# Antibody variants against a Brevibacillus CxxH/CxxC protein

The target is a CxxH/CxxC protein from Brevibacillus: MKNEDAKERTLRIQGKDVELQAGFPVVVSCMEDVEVAIDEYVDQYETAPDTFRRADVEDETVPHVCGECGGTGEIVLLKEKGM

The starting antibody Fv, numbered sequentially along each chain: VH: QVQLVQSGAEVKKPGASVKVSCKASGYIFTKGSMHWVRQAPGQGLEWMGRINGSDGIAKYAPRLQDRVTMTRDTSTSTVYMELSSLRSEDTAVYYCARFSENDELYWGQGTTVTVSS VL: DVVMTQSPLSLPVTLGQPASISCKSSQSLLDEVGVSFLNWFQQRPGQSPRRLIYEASNRDSGVPDRFSGSGSGTDFTLKISRVEAEDVGVYYCMQNYDIRLTFGQGTRLEIK

Backbone model:
Amino acid sequence: MKNEDAKERTLRIQGKDVELQAGFPVVVSCMEDVEVAIDEYVDQYETAPDTFRRADVEDETVPHVCGECGGTGEIVLLKEKGM
Amino acid sequence: QVQLVQSGAEVKKPGASVKVSCKASGYIFTKGSMHWVRQAPGQGLEWMGRINGSDGIAKYAPRLQDRVTMTRDTSTSTVYMELSSLRSEDTAVYYCARFSENDELYWGQGTTVTVSS
Amino acid sequence: DVVMTQSPLSLPVTLGQPASISCKSSQSLLDEVGVSFLNWFQQRPGQSPRRLIYEASNRDSGVPDRFSGSGSGTDFTLKISRVEAEDVGVYYCMQNYDIRLTFGQGTRLEIK
């Protein structure tokens, strides 16, 4: 199934511009739920996500809460263009 | 539109069990967790636990973990909360609640459970 | 568990006057980027709770601007600049810093 959020997007992470692969979402997780979040990403998009610390992501449009439980967002899952 | 619709009111005797359902619609059920929160008459809100819709793994409040079980049915997009060994202090309105991917919180309408001898 | 303590527990207010509610947490709710994981809920009589404020100071969608949240770390305040009749209800703070959510005791707001 195609990701309906397939738009061009660049995030600033640790002072570097990271270009996102179109068709793959940005997902936020807490440490407790990160394994579930990764498993869901792999199941749905058939690829392992790249992971970054939320604290290193310099974009306020990326959620601060875990998408699994609504607690503290600690890990950002995404797919960088070109790997 | 996210909607959470809970089962109807229950009257139980001490020592019995109650199972409350929460049917979800308007989002992908297997993404994220459903929380349960209860409110005794005239009292505040108490978090009971959460269950992840994808893997069915639950986390419970320590005060309740010996008596509460949460399950889900992905085919009907429904979560269940069962509380056993009921006491009068378990009389409350029980809510299911959901955080969305956009950091929005949705509540069910509440289910009144009355425990009386 | 993170303990959330509200004051006052009962708040009679005259229509059109300001109201202020305090919430303190037993531990810091700040993350590494300075976000405080503190929410304010309103529960009108006979209704499910409604979120007013998230991340200490951000108003949720559709919340009137007379509601504002402030504070950081452990000390938080909800203010209503001009109380209206529809504001009657119980207000709760809630932390989502920890995986186990916890609520304050509630503050009952009444028109006197």

Every structure and every effect on binding here is computed by a predictive model, not measured.

## The light chain's CDR-L3 and CDR-L1

Does light I99S raise, lower or preserve binding to the target?

Prediction: It raises it, by a large margin.

With isoleucine at this CDR-L3 position, the starting antibody cannot be placed reliably on the target. With serine it can, and the new side chain hydrogen-bonds to target E32 while resting against target C69. A small hydroxyl plausibly suits this acidic neighbour better than a branched hydrocarbon does. The variant becomes the current lead.

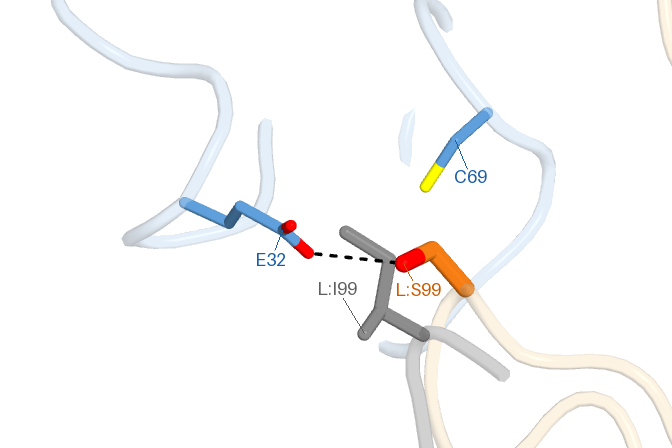
Light I99S beside target E32 and C69, with the old side chain in gray, the new one in orange and target residues in blue. Throughout, dashed lines are the polar contacts of just the one model drawn; the text counts only contacts that most of the models share.

Would light D31T be preferred over the current lead for engaging the target?

Prediction: No, the current lead is expected to bind far better.

The CDR-L1 aspartate only grazes target T72, yet with threonine the complex has no dependable arrangement. So faint a contact does not explain the loss. Aspartate may help shape the loop, and it stays.

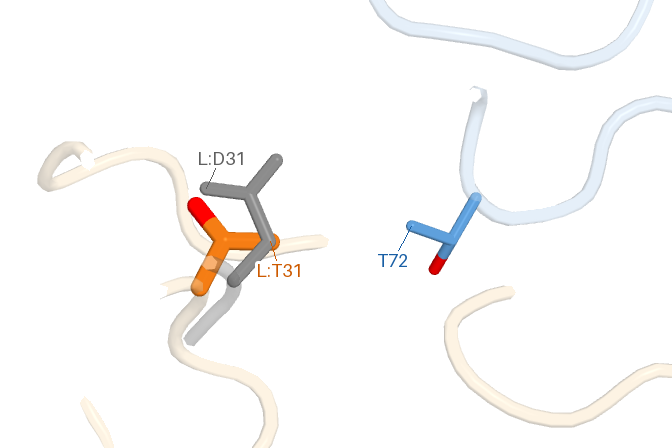
Light D31T laid onto the earlier design's pose, near target T72.

Up, down or flat: where does binding go after light N96S?

Prediction: Down.

This CDR-L3 asparagine hydrogen-bonds to the backbone of target G70, and replacing it leaves the antibody's placement uncertain. Serine is also polar, but it is shorter and may not span the gap. Asparagine is retained.

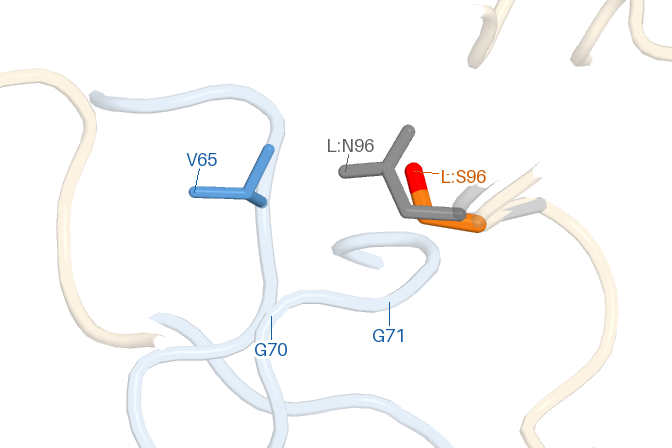
Light N96S with target V65, G70 and G71.

## The heavy chain's CDR-H3 and CDR-H2

Where does heavy D103N stand relative to the current lead?

Prediction: Ahead of it.

Both residues lie against target V65 from CDR-H3, so no new contact accounts for the gain. Asparagine keeps roughly the same shape without the charge, which probably makes it easier to bury beside a nonpolar valine on an acidic target. The substitution is carried forward.

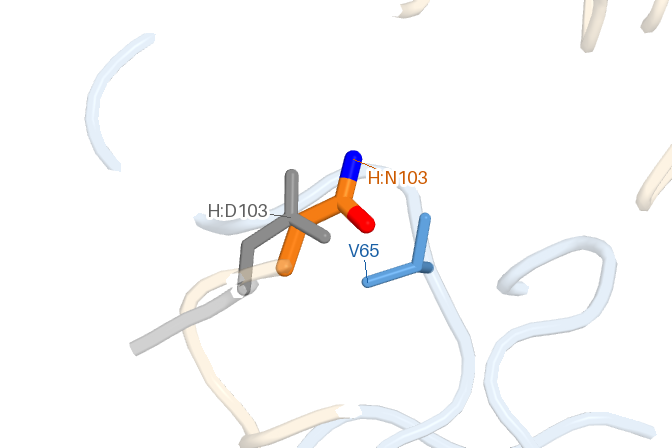
Heavy D103N beside target V65.

Is binding raised, lowered or preserved by heavy N52V?

Prediction: It is raised.

The CDR-H2 asparagine hydrogen-bonds to target E68, whereas valine merely brushes target V36, E40 and E68. The gains appear in neighbouring CDR-H1: heavy S33 now hydrogen-bonds to target E68 through both backbone and side chain, and heavy K31 bonds to target Y45. Valine may free the glutamate to settle against better partners. It joins the current lead.

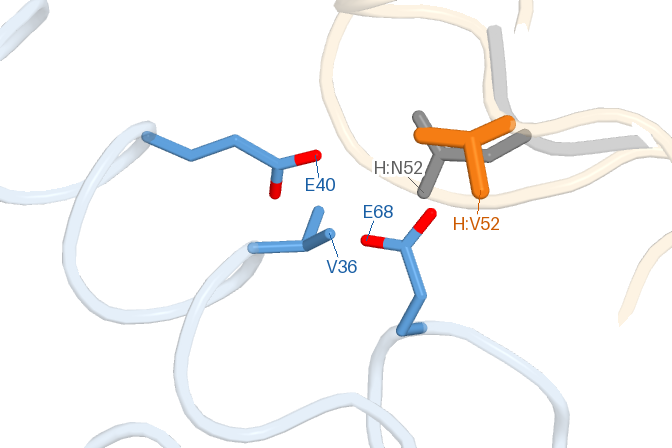
Heavy N52V among target V36, E40 and E68.

## Along CDR-L1

Would light E32V engage the target better than the current lead does?

Prediction: No, the modelled binding is far worse.

The glutamate forms a salt bridge with target R53 and sits against target A55. With valine, no convincing binding arrangement emerges. The substitution removes charge and polarity and adds a branch next to the backbone, and this comparison alone cannot separate those effects. Glutamate stays.

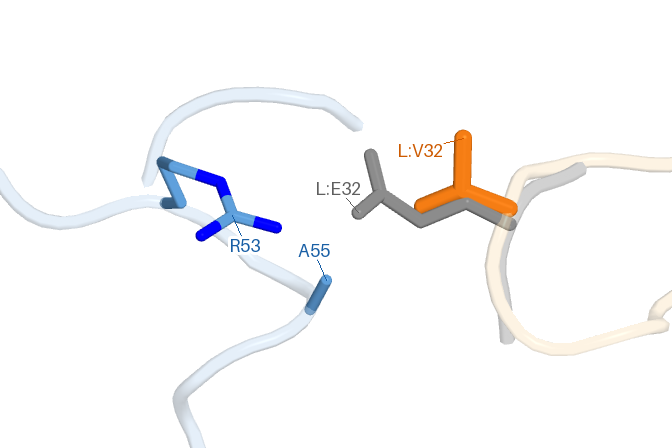
Light E32V laid onto the earlier design's pose, with target R53 and A55.

Is binding up, down or flat after light F37M?

Prediction: Up.

Phenylalanine presses against target H64, V65 and T72, while methionine keeps the contacts with target H64 and T72 only. Touching more residues is evidently no guarantee of a better fit. A flexible nonpolar chain may follow this target loop more comfortably than a rigid ring, and the current lead takes on the methionine.

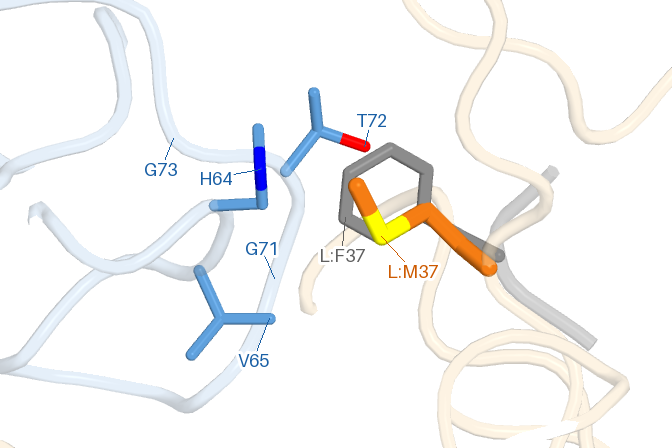
Light F37M with target H64, V65 and G71 through G73.

## The heavy chain's CDR-H1 and CDR-H2

Where would you place heavy K31T against the current lead?

Prediction: About level with it.

The CDR-H1 lysine hydrogen-bonds to target Q44 and Y45 and leans on the glutamine. Threonine makes only glancing contact with target E40 and Q44. The lost bonds seem to be worth little, perhaps because water can replace them. With nothing gained, lysine remains.

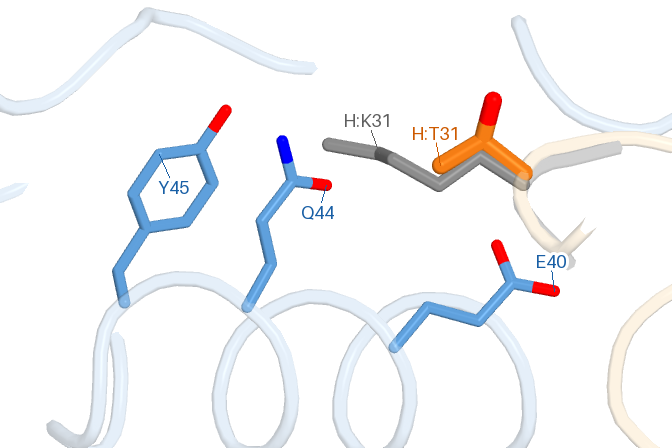
Heavy K31T near target E40, Q44 and Y45.

Does heavy I28L strengthen, weaken or preserve binding?

Prediction: It roughly preserves it.

Either isomer only skims target Q44 from CDR-H1. Moving a branch probably matters little where contact is so slight, and the current lead keeps isoleucine.

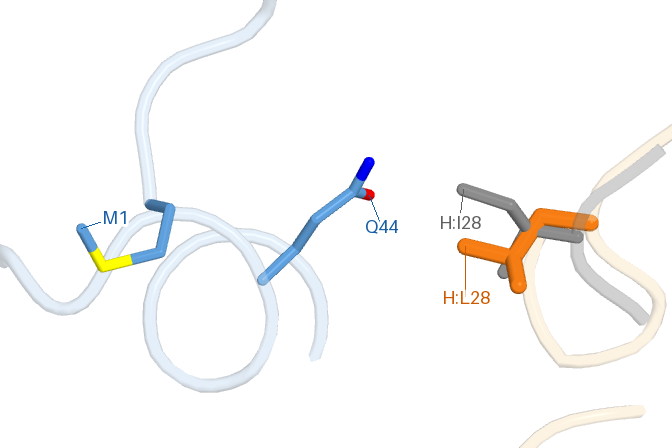
Heavy I28L with target M1 and Q44.

Would heavy R50K be preferred over the current lead?

Prediction: No; neither is expected to bind appreciably better.

The CDR-H2 arginine forms salt bridges with target E32 and D33, and lysine keeps both. Arginine's contact with target C69 disappears, as does the packing of heavy K59 against target E32. The tie suggests that positive charge matters more here than exact shape, although no neutral residue is tested. Arginine is kept.

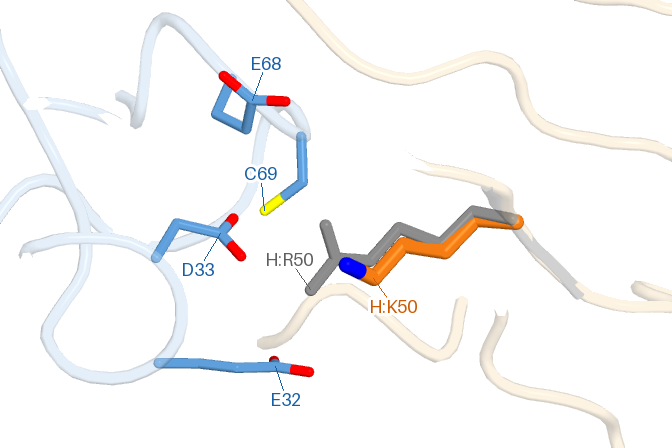
Heavy R50K with target E32, D33, E68 and C69.

Up, down or flat: what follows from heavy I28T?

Prediction: Essentially flat.

Isoleucine's faint touch on target Q44 gives way to no persistent contact at all. Together with the leucine result, this suggests that heavy position 28 contributes little to the interface. The current lead is unchanged.

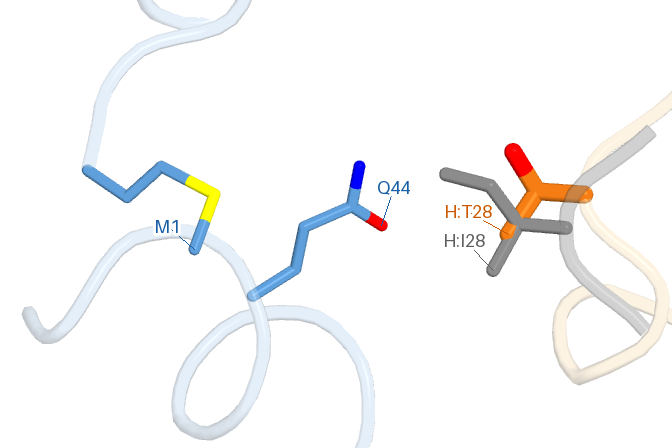
Heavy I28T with target M1 and Q44.

## The CDR3 loops

How does light Y97N compare with the current lead in binding the target?

Prediction: It falls behind.

The CDR-L3 tyrosine holds target T72 through its backbone, including a hydrogen bond between the two main chains. Asparagine loses that bond, though it retains another backbone bond and adds one from its side chain to target T72. Elsewhere, light S99 loses its packing against target C69, and heavy S33 gains a bond to the backbone of target E68. Tyrosine may position the loop in a way the new bonds cannot make up for, and it stays.

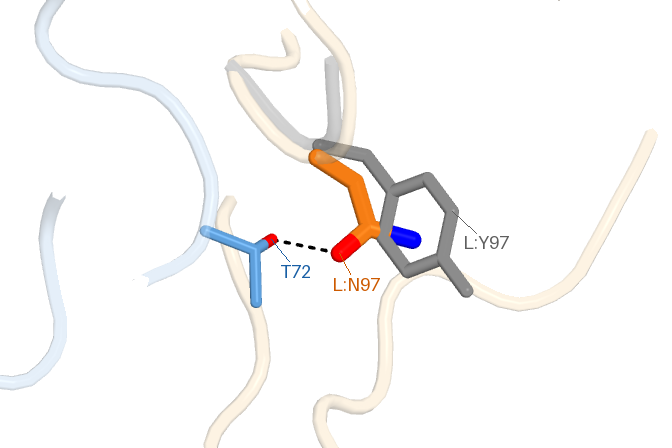
Light Y97N beside target T72.

Will heavy E101Q raise, lower or preserve binding?

Prediction: It more or less preserves it.

The CDR-H3 glutamate lies just within reach of target P63 and G67. Glutamine settles against target G67 and hydrogen-bonds to its backbone. The closer contact brings no clear benefit, possibly because it only repays the cost of displacing water. The substitution is not adopted.

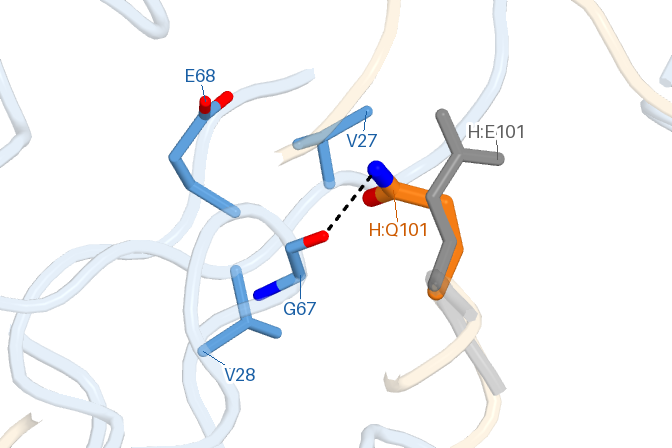
Heavy E101Q with target V27, V28, G67 and E68.

## CDR-L1 opposite target R53

Is light E32N a better choice than the current lead for engaging the target?

Prediction: No; the two come out about equal.

Asparagine gives up the salt bridge to target R53 and only lightly meets target A55 and E74. The bridge therefore looks dispensable, and lost charge alone cannot explain the valine result. Valine's nonpolar character or its branching is the likelier cause. The current lead keeps glutamate.

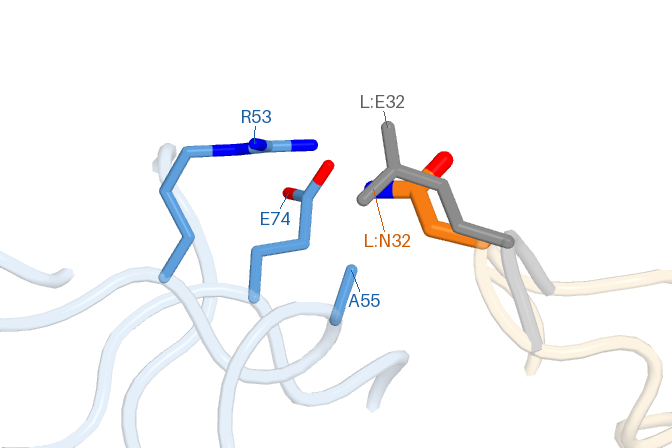
Light E32N with target R53, A55 and E74.

And after light E32Y, is binding up, down or flat?

Prediction: Down.

Tyrosine rests against target E74 in place of glutamate's contacts with target R53 and A55. Since asparagine also lacks the bridge and is tolerated, the bulky, largely nonpolar ring is the more plausible problem. Glutamate is retained.

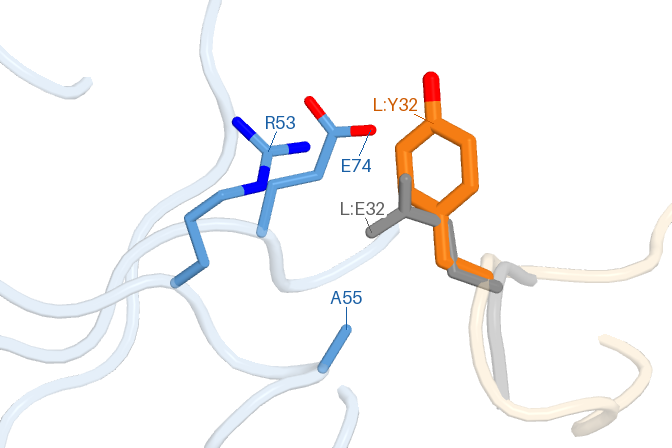
Light E32Y with target R53, A55 and E74.

## The whole interface

The best design in the series combines heavy N52V/D103N with light F37M/I99S and is predicted to bind far better than the start, with a confidently modelled interface.

Its sequence is: VH: QVQLVQSGAEVKKPGASVKVSCKASGYIFTKGSMHWVRQAPGQGLEWMGRIVGSDGIAKYAPRLQDRVTMTRDTSTSTVYMELSSLRSEDTAVYYCARFSENNELYWGQGTTVTVSS VL: DVVMTQSPLSLPVTLGQPASISCKSSQSLLDEVGVSMLNWFQQRPGQSPRRLIYEASNRDSGVPDRFSGSGSGTDFTLKISRVEAEDVGVYYCMQNYDSRLTFGQGTRLEIK

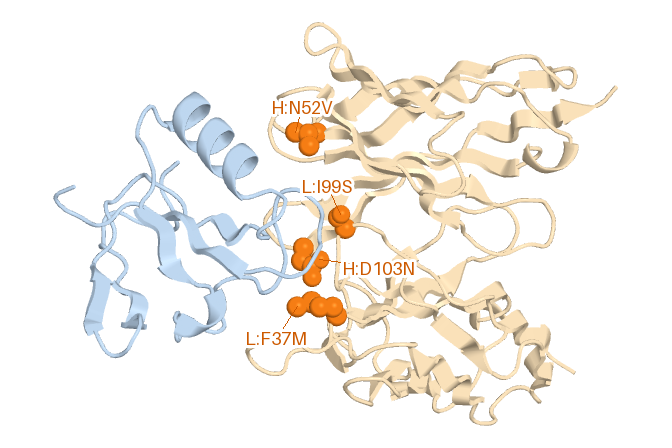
The final complex, with the target in pale blue, the antibody in pale orange and the side chains that differ from the start as orange spheres.

What does this target want from a binder? The predictions favor a grip on the target loop from H64 to T72, much of it through backbone hydrogen bonds. Heavy G32 and S33 hold target E68, heavy H35 and F99 meet target C69, and light N96 and Y97 secure the stretch from target G70 to T72. Around these, the preferred side chains are a neutral amide at heavy 103, valine at heavy 52 and flexible methionine at light 37.

At the acidic target pair E32 and D33, the favored design supplies positive charge, from either arginine or lysine at heavy 50, and a small hydroxyl at light 99. Light 32 does best with a polar, nonaromatic side chain, charged or not. Heavy 28, 31 and 101 tolerate the substitutions tried.

The predictions argue against isoleucine at light 99, valine or tyrosine at light 32, threonine in place of light D31, and trimming light N96 to serine or light Y97 to asparagine. Overall, they favor side chains that suit their surroundings and preserve the backbone contacts over those that simply add a hydrogen bond.